# A minibinder on the sheet and adjoining loop of ADP-ribose pyrophosphatase

The binder covered a largely hydrophobic patch of β-sheet and a neighbouring loop near the C-terminus of ADP-ribose pyrophosphatase from Brachybacterium. All structures and effects described here came from computational prediction, and none was measured.

Target sequence: MKAMIVRDGAILMNRSRVRGADGREREIFDLPGGGHEFGETQEEALRRECLEEIGARVRVHGAALVYEVRTWAPDRTHLTFQQVNVAFWAELEAGEEPGLGSAPDGAQVGTAWLPIRDLPSYEVHPAGVAAWLLADPGSRPLGIGPFEIPPEL

Starting binder, 65 residues: SFKIYASVGGGEVTFTYPIDEDIPEEEVAMALAEFYNEFRGVEDPEEYEEKFYEYFDEFVEEMNQ

A model of the two together, with the target as the first chain:
């Protein structure tokens, strides 16, 4: 479950710092939300995951996007990761401000509001989500992918 | 209706399914996620298209029962 939280032309993203094979650090951005194993209503699960990941309460709206991500082994003989994500439109409850939640991922350093028109200047995972947000709303597909993303490390 | 953009066999394809607005968007999104999981290994664009329309024809039939 992932959240599409848009405010004033900007999308809320997790911000993570990762180190590449060359030893250089870079920031990557992805949609907030949790894993794919929910026994709750969709709203209950996404609200809990946003509290855990971005420290904020959200109100959930309708489905926005379904997308798939994949990671290959370094020798490209097999996949090491594959996930189908469902993203929902959501909004912060009144007075809530996003930050680092109670259970951040190991590389997560915070959140950021990224102006949608500026998304090409950021490393968004997957890049197809950034392209989708840039497309005209009336022409946005419900499903996209699959997309390749680098290993989490 | 809804659309998907898919990468199949090294090419990009677009499909549009004429779905009734009475079916909740979240049900359609979850069905699409299941479709992606079930047919992720299909590399022939023609087969993928056939499976896409078959899958959603069946989904709509089930939702109308």
């Amino acid at each position: 479950m992932k959240a599409m939280i848009v405010r004033d032309g900007a999308i809320l993203m997790n911000r993570s710092r990762v180190r590449g094979a060359d030893g250089r650090e870079r920031e990557i951005f992805d949609l907030p939300g949790g894993g794919h194993e929910f026994g709750e209503t969709q709203e209950e699960a996404l609200r809990r995951e946003c509290l855990e990941e971005i420290g904020a309460r959200v109100r959930v709206h309708g489905a926005a996007l379904v997308y798939e991500v994949r990671t290959w082994a370094p020798d490209r003989t097999h996949l090491t990761f594959q996930q189908v994500n469902v993203a929902f439109w959501a909004e912060l409850e009144a007075g809530e401000e996003p930050g680092l939640g109670s259970a951040p991922d190991g590389a997560q350093v915070g959140t950021a509001w990224l102006p949608i028109r500026d998304l090409p200047s950021y490393e968004v995972h997957p890049a197809g989500v950034a392209a989708w947000l840039l497309a005209d709303p009336g022409s946005r597909p419900l499903g996209i992918g699959p997309f390749e993303i680098p290993p989490e490390l | 209706s809804f659309k998907i953009y898919a990468s199949v066999g090294g090419g990009e394809v677009t499909f549009t399914y004429p779905i009734d607005e009475d079916i909740p968007e979240e049900e359609v999104a979850m069905a699409l996620a299941e479709f992606y999981n079930e047919f992720r290994g299909v590399e022939d664009p023609e087969e993928y298209e056939e499976k896409f329309y078959e899958y959603f024809d069946e989904f709509v039939e089930e939702m109308n029962q």

The binder's first strand paired backbone to backbone with the target's loop at L142, G143 and G145. Its first helix lay across the target's sheet, over V66, V84, V86 and F88. Each candidate was made from the current lead, initially this starting design, and compared with it.

## The paired strand and the helix beside it

With F2W+E25K+A29M, computed binding went down sharply. The binder's F2 had rested against the target's L142, while E25 and A29 had only grazed the target, A29 near A63, V66, V86 and L142. This candidate could not be placed reliably. Crowding by tryptophan or methionine was plausible, but could not be separated from the charge reversal.

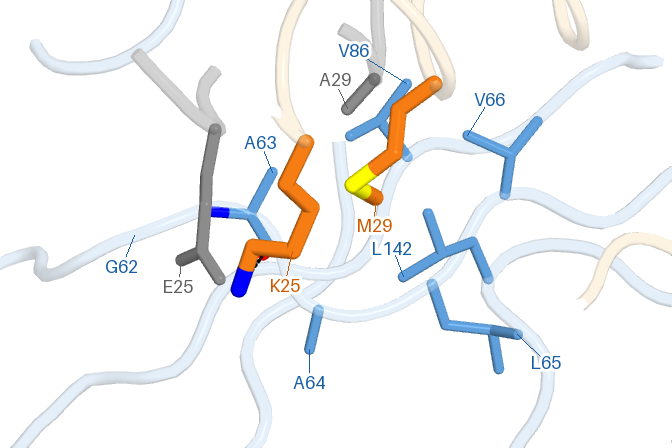
The binder's A29M and E25K near target G62, A63, V66, V86 and L142, with old side chains gray, new ones orange and target residues blue. Throughout, dashed lines are the polar contacts of just the one model drawn; the text goes by what most predictions agree on, which may be fewer bonds.

Y5Q+M30F+Y36R had a large negative predicted effect. The binder's Q5 kept its strand pairing, and F30 reached from the target's V86 to Q42 and F88. R36 formed a salt bridge with the target's E68 but gave up the tyrosine's packing against V66, V84 and G143, and the binder's N37 and R40 lost contacts too. The ion pair may have been poor compensation for uncovering that hydrophobic patch.

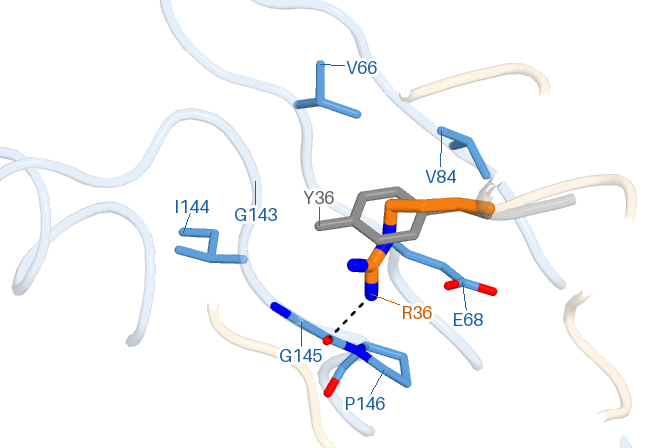
The binder's Y36R among target V66, E68, V84 and G143 to P146.

K3N alone sent computed binding steeply down. Asparagine still touched the target's P141 and paired with L142, but the backbone hydrogen bond to G143 disappeared, as did the contact between the binder's M30 and the target's V86. A short polar side chain may have supported the strand less well than lysine.

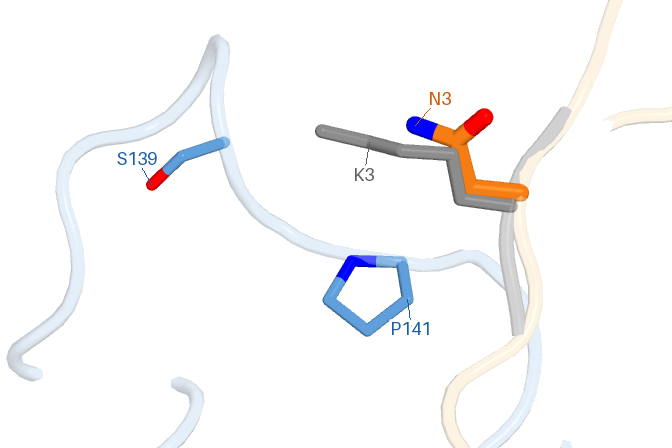
The binder's K3N beside target S139 and P141.

For F2L+E25D+Y36F, the predicted effect was strongly negative. The changes removed the binder's aromatic ring next to the target's L142, shortened a peripheral acid, and deleted the hydroxyl that had bonded to the backbone of the target's I144. No dependable bound arrangement emerged, leaving the cause unresolved.

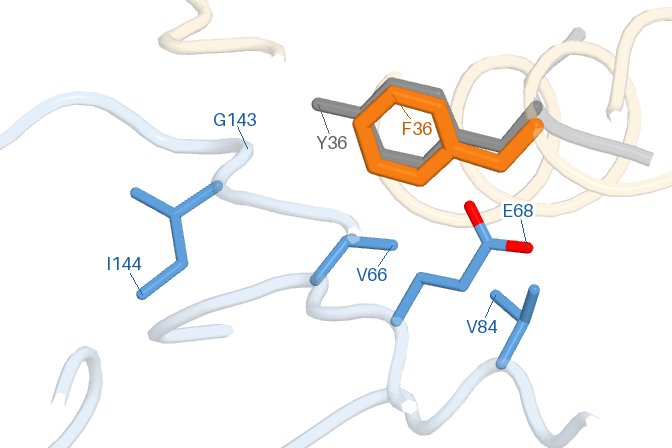
The binder's Y36F with target V66, E68, V84, G143 and I144.

## Strand side chains and the rim of the sheet

S7N raised computed binding. The binder's serine had offered only a backbone hydrogen bond to the target's G145. Asparagine kept it, settled against G145 and added a hydrogen bond to the backbone of P146. The longer amide apparently reached exposed backbone that serine could not, and this candidate became the current lead.

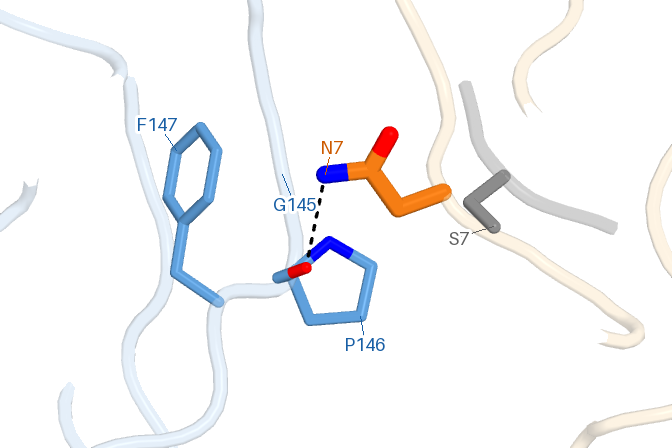
The binder's S7N alongside target G145, P146 and F147.

Computed binding went down with K3Y+I4L+Y36L. In the current lead, the binder's K3 had a hydrogen bond to the backbone of the target's S139, which Y3 lacked, and N7's added contacts vanished as well. L4 met the target's G143 just as isoleucine had. L36 retained only V84, suggesting that leucine covered too little of the patch.

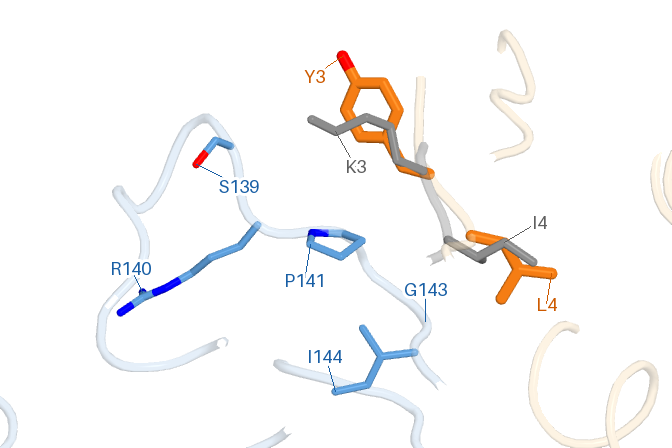
The binder's K3Y and I4L along target S139, R140, P141, G143 and I144.

The predicted effect of E26F+E43R was large and negative. The binder's E26 only skimmed the target's A63 in the current lead, whereas F26 lay against Q42 and F88. Loop position 43 made no lasting contact with either charge, and N7 slipped off the target's G145. These small differences did not explain so large a drop.

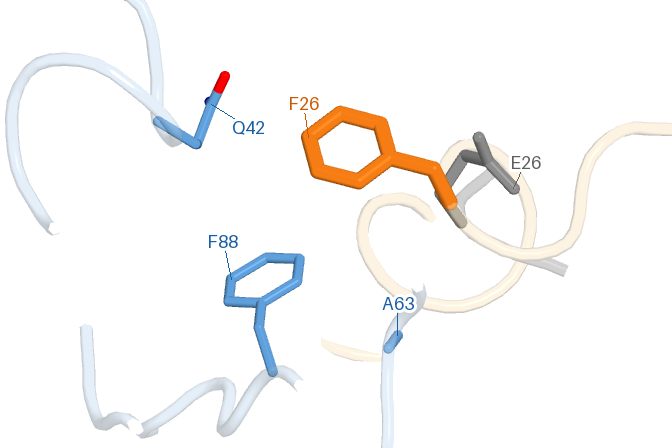
The binder's E26F near target Q42, A63 and F88.

Taken by itself, K3Y lowered computed binding. The tyrosine bonded to the target's S139 backbone and spread over S139, R140 and P141, but its backbone bond to G143 was gone and the binder's N7 no longer lay against G145. The bulky ring may have gained surface at the expense of the strand's fit.

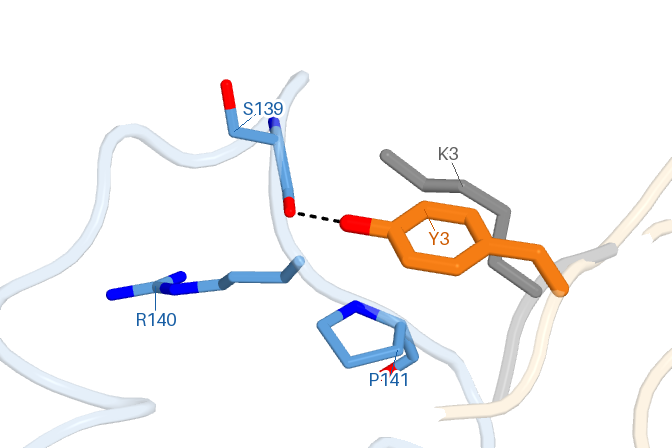
The binder's K3Y against target S139, R140 and P141.

## The helix face and the flanks of the loop

E25D+V28I+M30A brought computed binding down a long way. The binder's D25 stayed at the fringe near the target's A63, and I28 made firmer contact with L142 than valine had. A30, however, lost methionine's contacts with the target's Q42 and V86. That gap was the most visible cost, though no change was isolated.

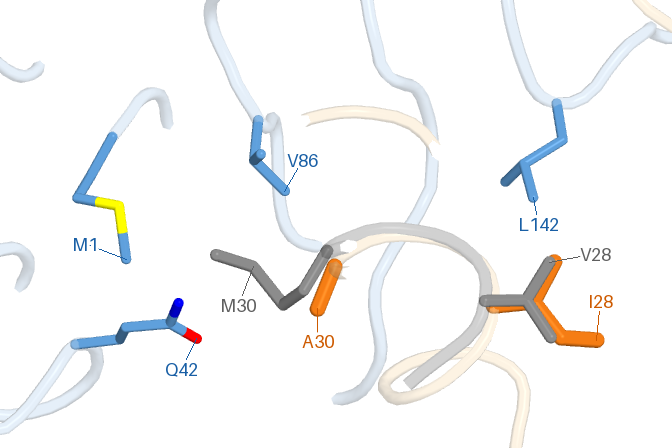
The binder's M30A and V28I with target M1, Q42, V86 and L142.

N7H+M30F left computed binding essentially unchanged, and the current lead stood. The binder's H7 preserved asparagine's interactions and also touched the target's F147, while F30 extended methionine's footprint to M1 and F88. Both rings could evidently be accommodated, but the wider coverage brought no net benefit.

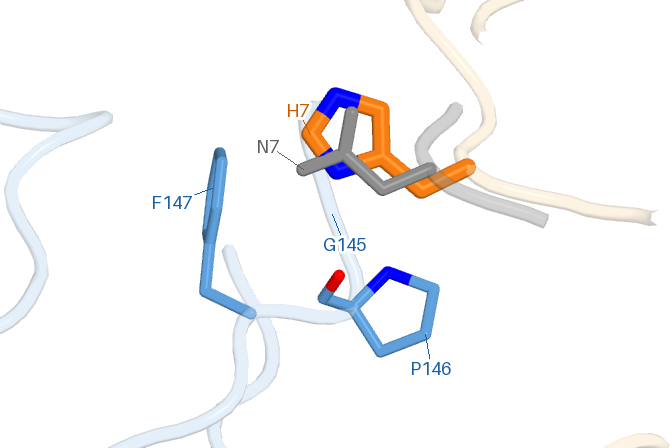
The binder's N7H next to target G145, P146 and F147.

A negative predicted effect followed K3V+E25D. The binder's V3 held the strand pairing and the contact with the target's P141 but, lacking a polar tip, lost the bond to S139. D25 remained marginal. The binder's N7 also lost its added contacts and R40 its bond to the target's R70, so the loosening was not merely local.

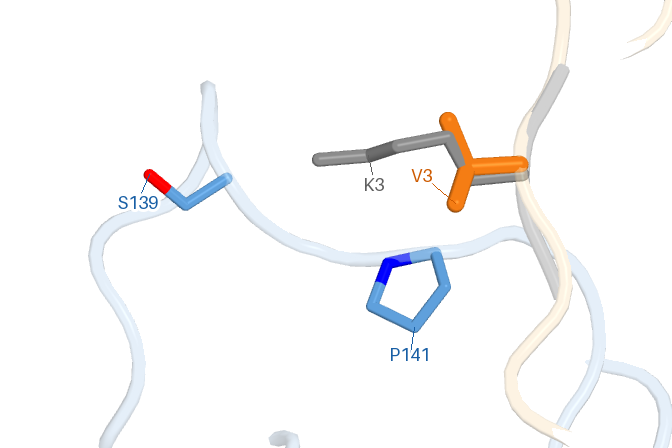
The binder's K3V by target S139 and P141.

With E25R+L32F, computed binding fell heavily. The binder's L32 had fitted against the target's V66 and L142, where sheet meets loop, and E25 had brushed A63. The prediction gave no trustworthy placement for this candidate. A rigid ring may have overfilled the junction, although the charge reversal could also have mattered.

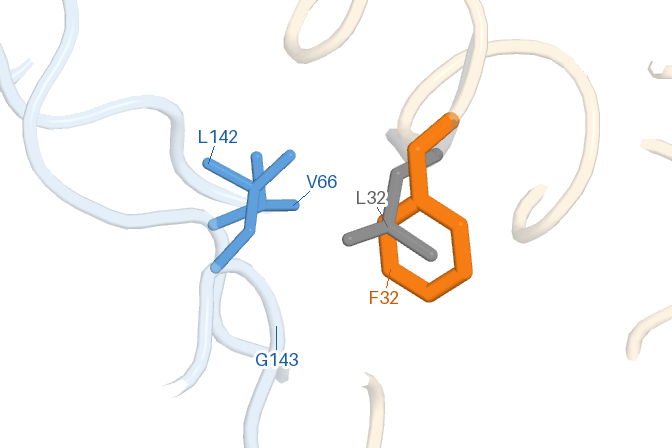
The binder's L32F among target V66, L142 and G143.

## Where the sheet meets the loop

A6R+Y36F had a positive predicted effect and became the current lead. The binder's A6 had hardly reached the target's G145, but R6 lay against it, bonded to its backbone and formed a salt bridge with E68. F36 lost the hydroxyl bond to the target's I144 while still covering V66, V84 and G143, and N7 gave up its added contacts. Unlike Y36R, this pair engaged E68 with the aromatic cover intact, which probably explained the gain.

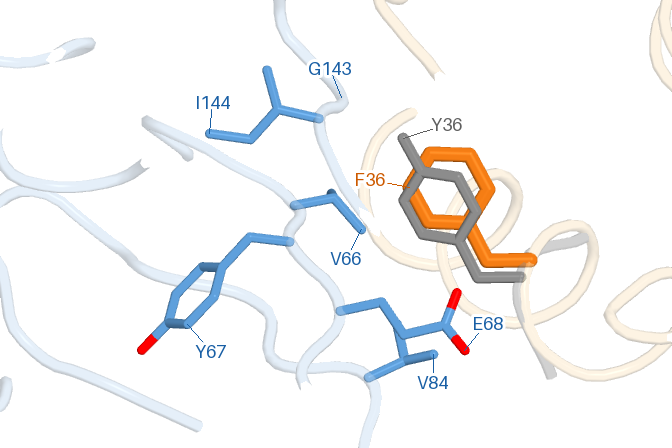
The binder's Y36F over target V66, E68, V84, G143 and I144.

Computed binding went up with Y5V+M30N+E34D, and all these changes were carried forward. The binder's V5, a good strand former, kept the tyrosine's contact with the target's P141 and its backbone pairing. N30 exchanged methionine's packing against the target's Q42 and V86 for a hydrogen bond to Q42, and D34, like the glutamate, had no persistent target contact. The binder's K3 regained its bond to S139. No single change could be credited, but position 30 evidently did not need to be hydrophobic.

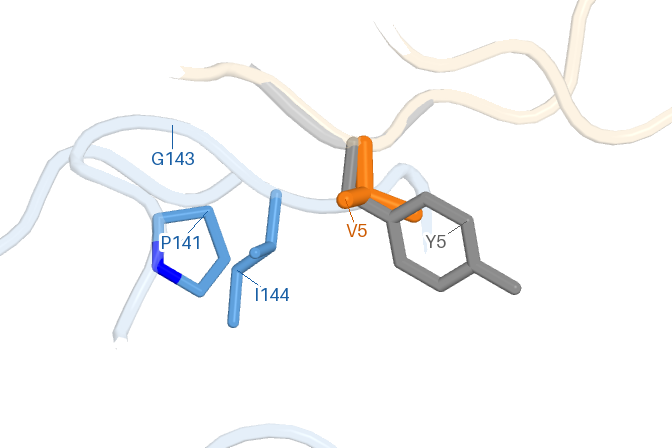
The binder's Y5V beside target P141, G143 and I144.

I4M+A29E drove computed binding far down. The binder's M4 still met the target's G143, while E29 pressed a carboxylate against the nonpolar A63 and L142, probably a costly place to shed water. The binder's N7 recovered contacts, but R6 lost its bonds to the target's E68 and G145, and K3 its bond to S139.

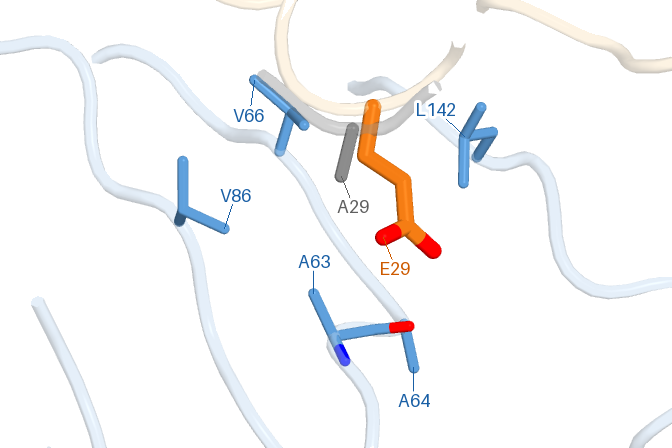
The binder's A29E facing target A63, V66, V86 and L142.

The predicted effect of F2Y+I4E+F36L was severely negative. The changes added a hydroxyl beside the target's L142, put a charge where the binder's I4 had covered G143, and removed the ring over V66 and V84. Each could have weakened the hydrophobic contact, but the modelled complex was too uncertain to tell which did.

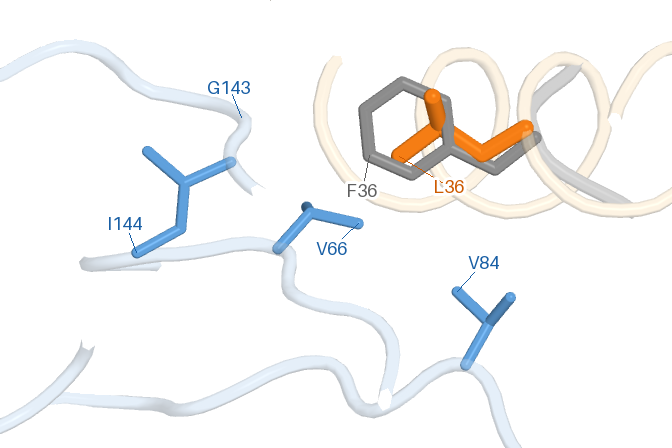
The binder's F36L, laid onto the earlier design's pose, with target V66, V84, G143 and I144.

## The valine patch and its borders

R6K+A29V+A33V was about neutral for computed binding and was not kept. The binder's V29 fitted against the target's A63, V86 and L142, and V33 against V66 and V84, where the alanines had made only glancing contact. K6 touched P146 but lost arginine's bonds to E68 and G145. The binder's N30 also released the target's Q42, while N7 and R40 recovered hydrogen bonds. Gains and losses may have cancelled.

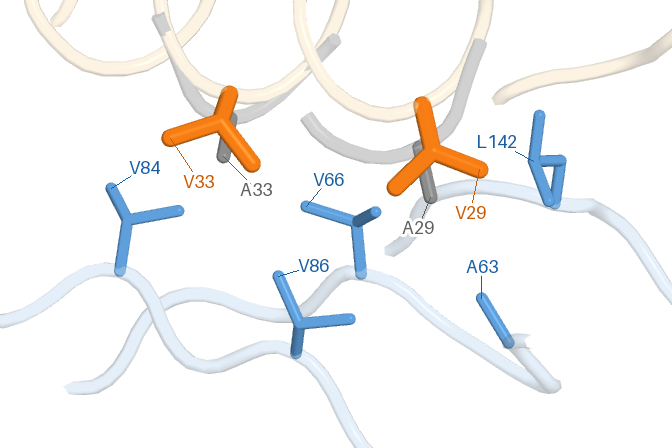
The binder's A29V and A33V over target A63, V66, V84, V86 and L142.

N37Q made no appreciable difference to computed binding, so the binder's N37 stayed. Both amides rested against the target's V84, and the extra methylene found no new partner.

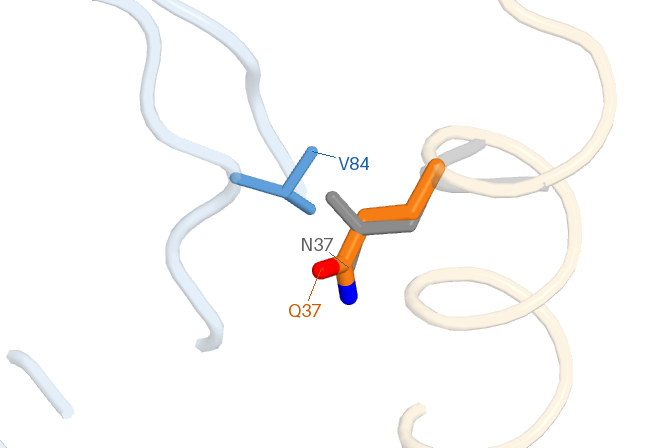
The binder's N37Q next to target V84.

Computed binding held roughly level with K3H, and lysine was retained. The binder's histidine kept the bond to the target's S139, the contact with P141 and the pairing with L142. It lost the backbone bond to G143, as N3 and the lone Y3 had, so that loss by itself did not account for their poorer results.

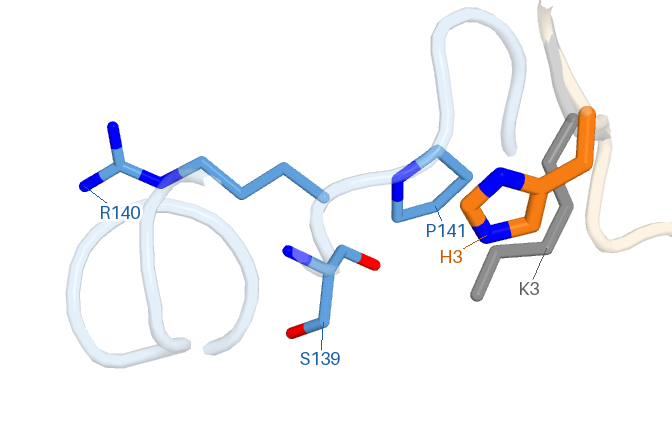
The binder's K3H alongside target S139, R140 and P141.

## What the target wants from a binder

The best design carried Y5V+A6R+S7N+M30N+E34D+Y36F. Its computed binding was far above that of the start, and its interface was predicted with confidence.

Final binder: SFKIVRNVGGGEVTFTYPIDEDIPEEEVANALADFFNEFRGVEDPEEYEEKFYEYFDEFVEEMNQ

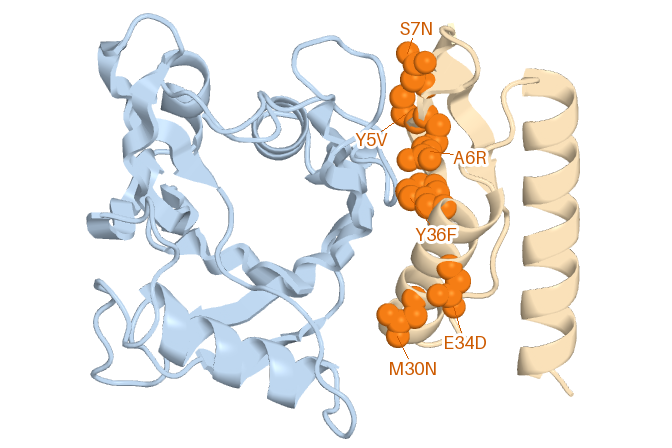
The whole final complex, with the target pale blue, the binder pale orange and the side chains that differ from the start as orange spheres.

The predictions favored a binder strand paired with the target's L142 to G145. Along it they favored lysine or histidine at position 3 near the target's S139, and arginine at 6 reaching E68 and G145. Valine sufficed at 5. Asparagine at 7 was a gain on its own, though its extra contacts did not persist in the final model.

The hydrophobic centre rested on the binder's F2, I4, L32 and an aromatic ring at 36, covering the target's L142, G143, V66 and V84. Polar residues suited the rim, with the binder's N30 bonding to Q42, an amide at 37 against V84, and R40 lying against Q82 and forming its own salt bridge with E68 in the final model.

The predictions argued against asparagine or tyrosine at binder position 3. With less certainty, because the changes came in groups, they disfavored replacing F2, I4 or L32, losing the ring at 36, trimming 30 to alanine, or putting anything long or charged at 29, where alanine and valine were tolerated. Covering more of the target did not by itself raise computed binding.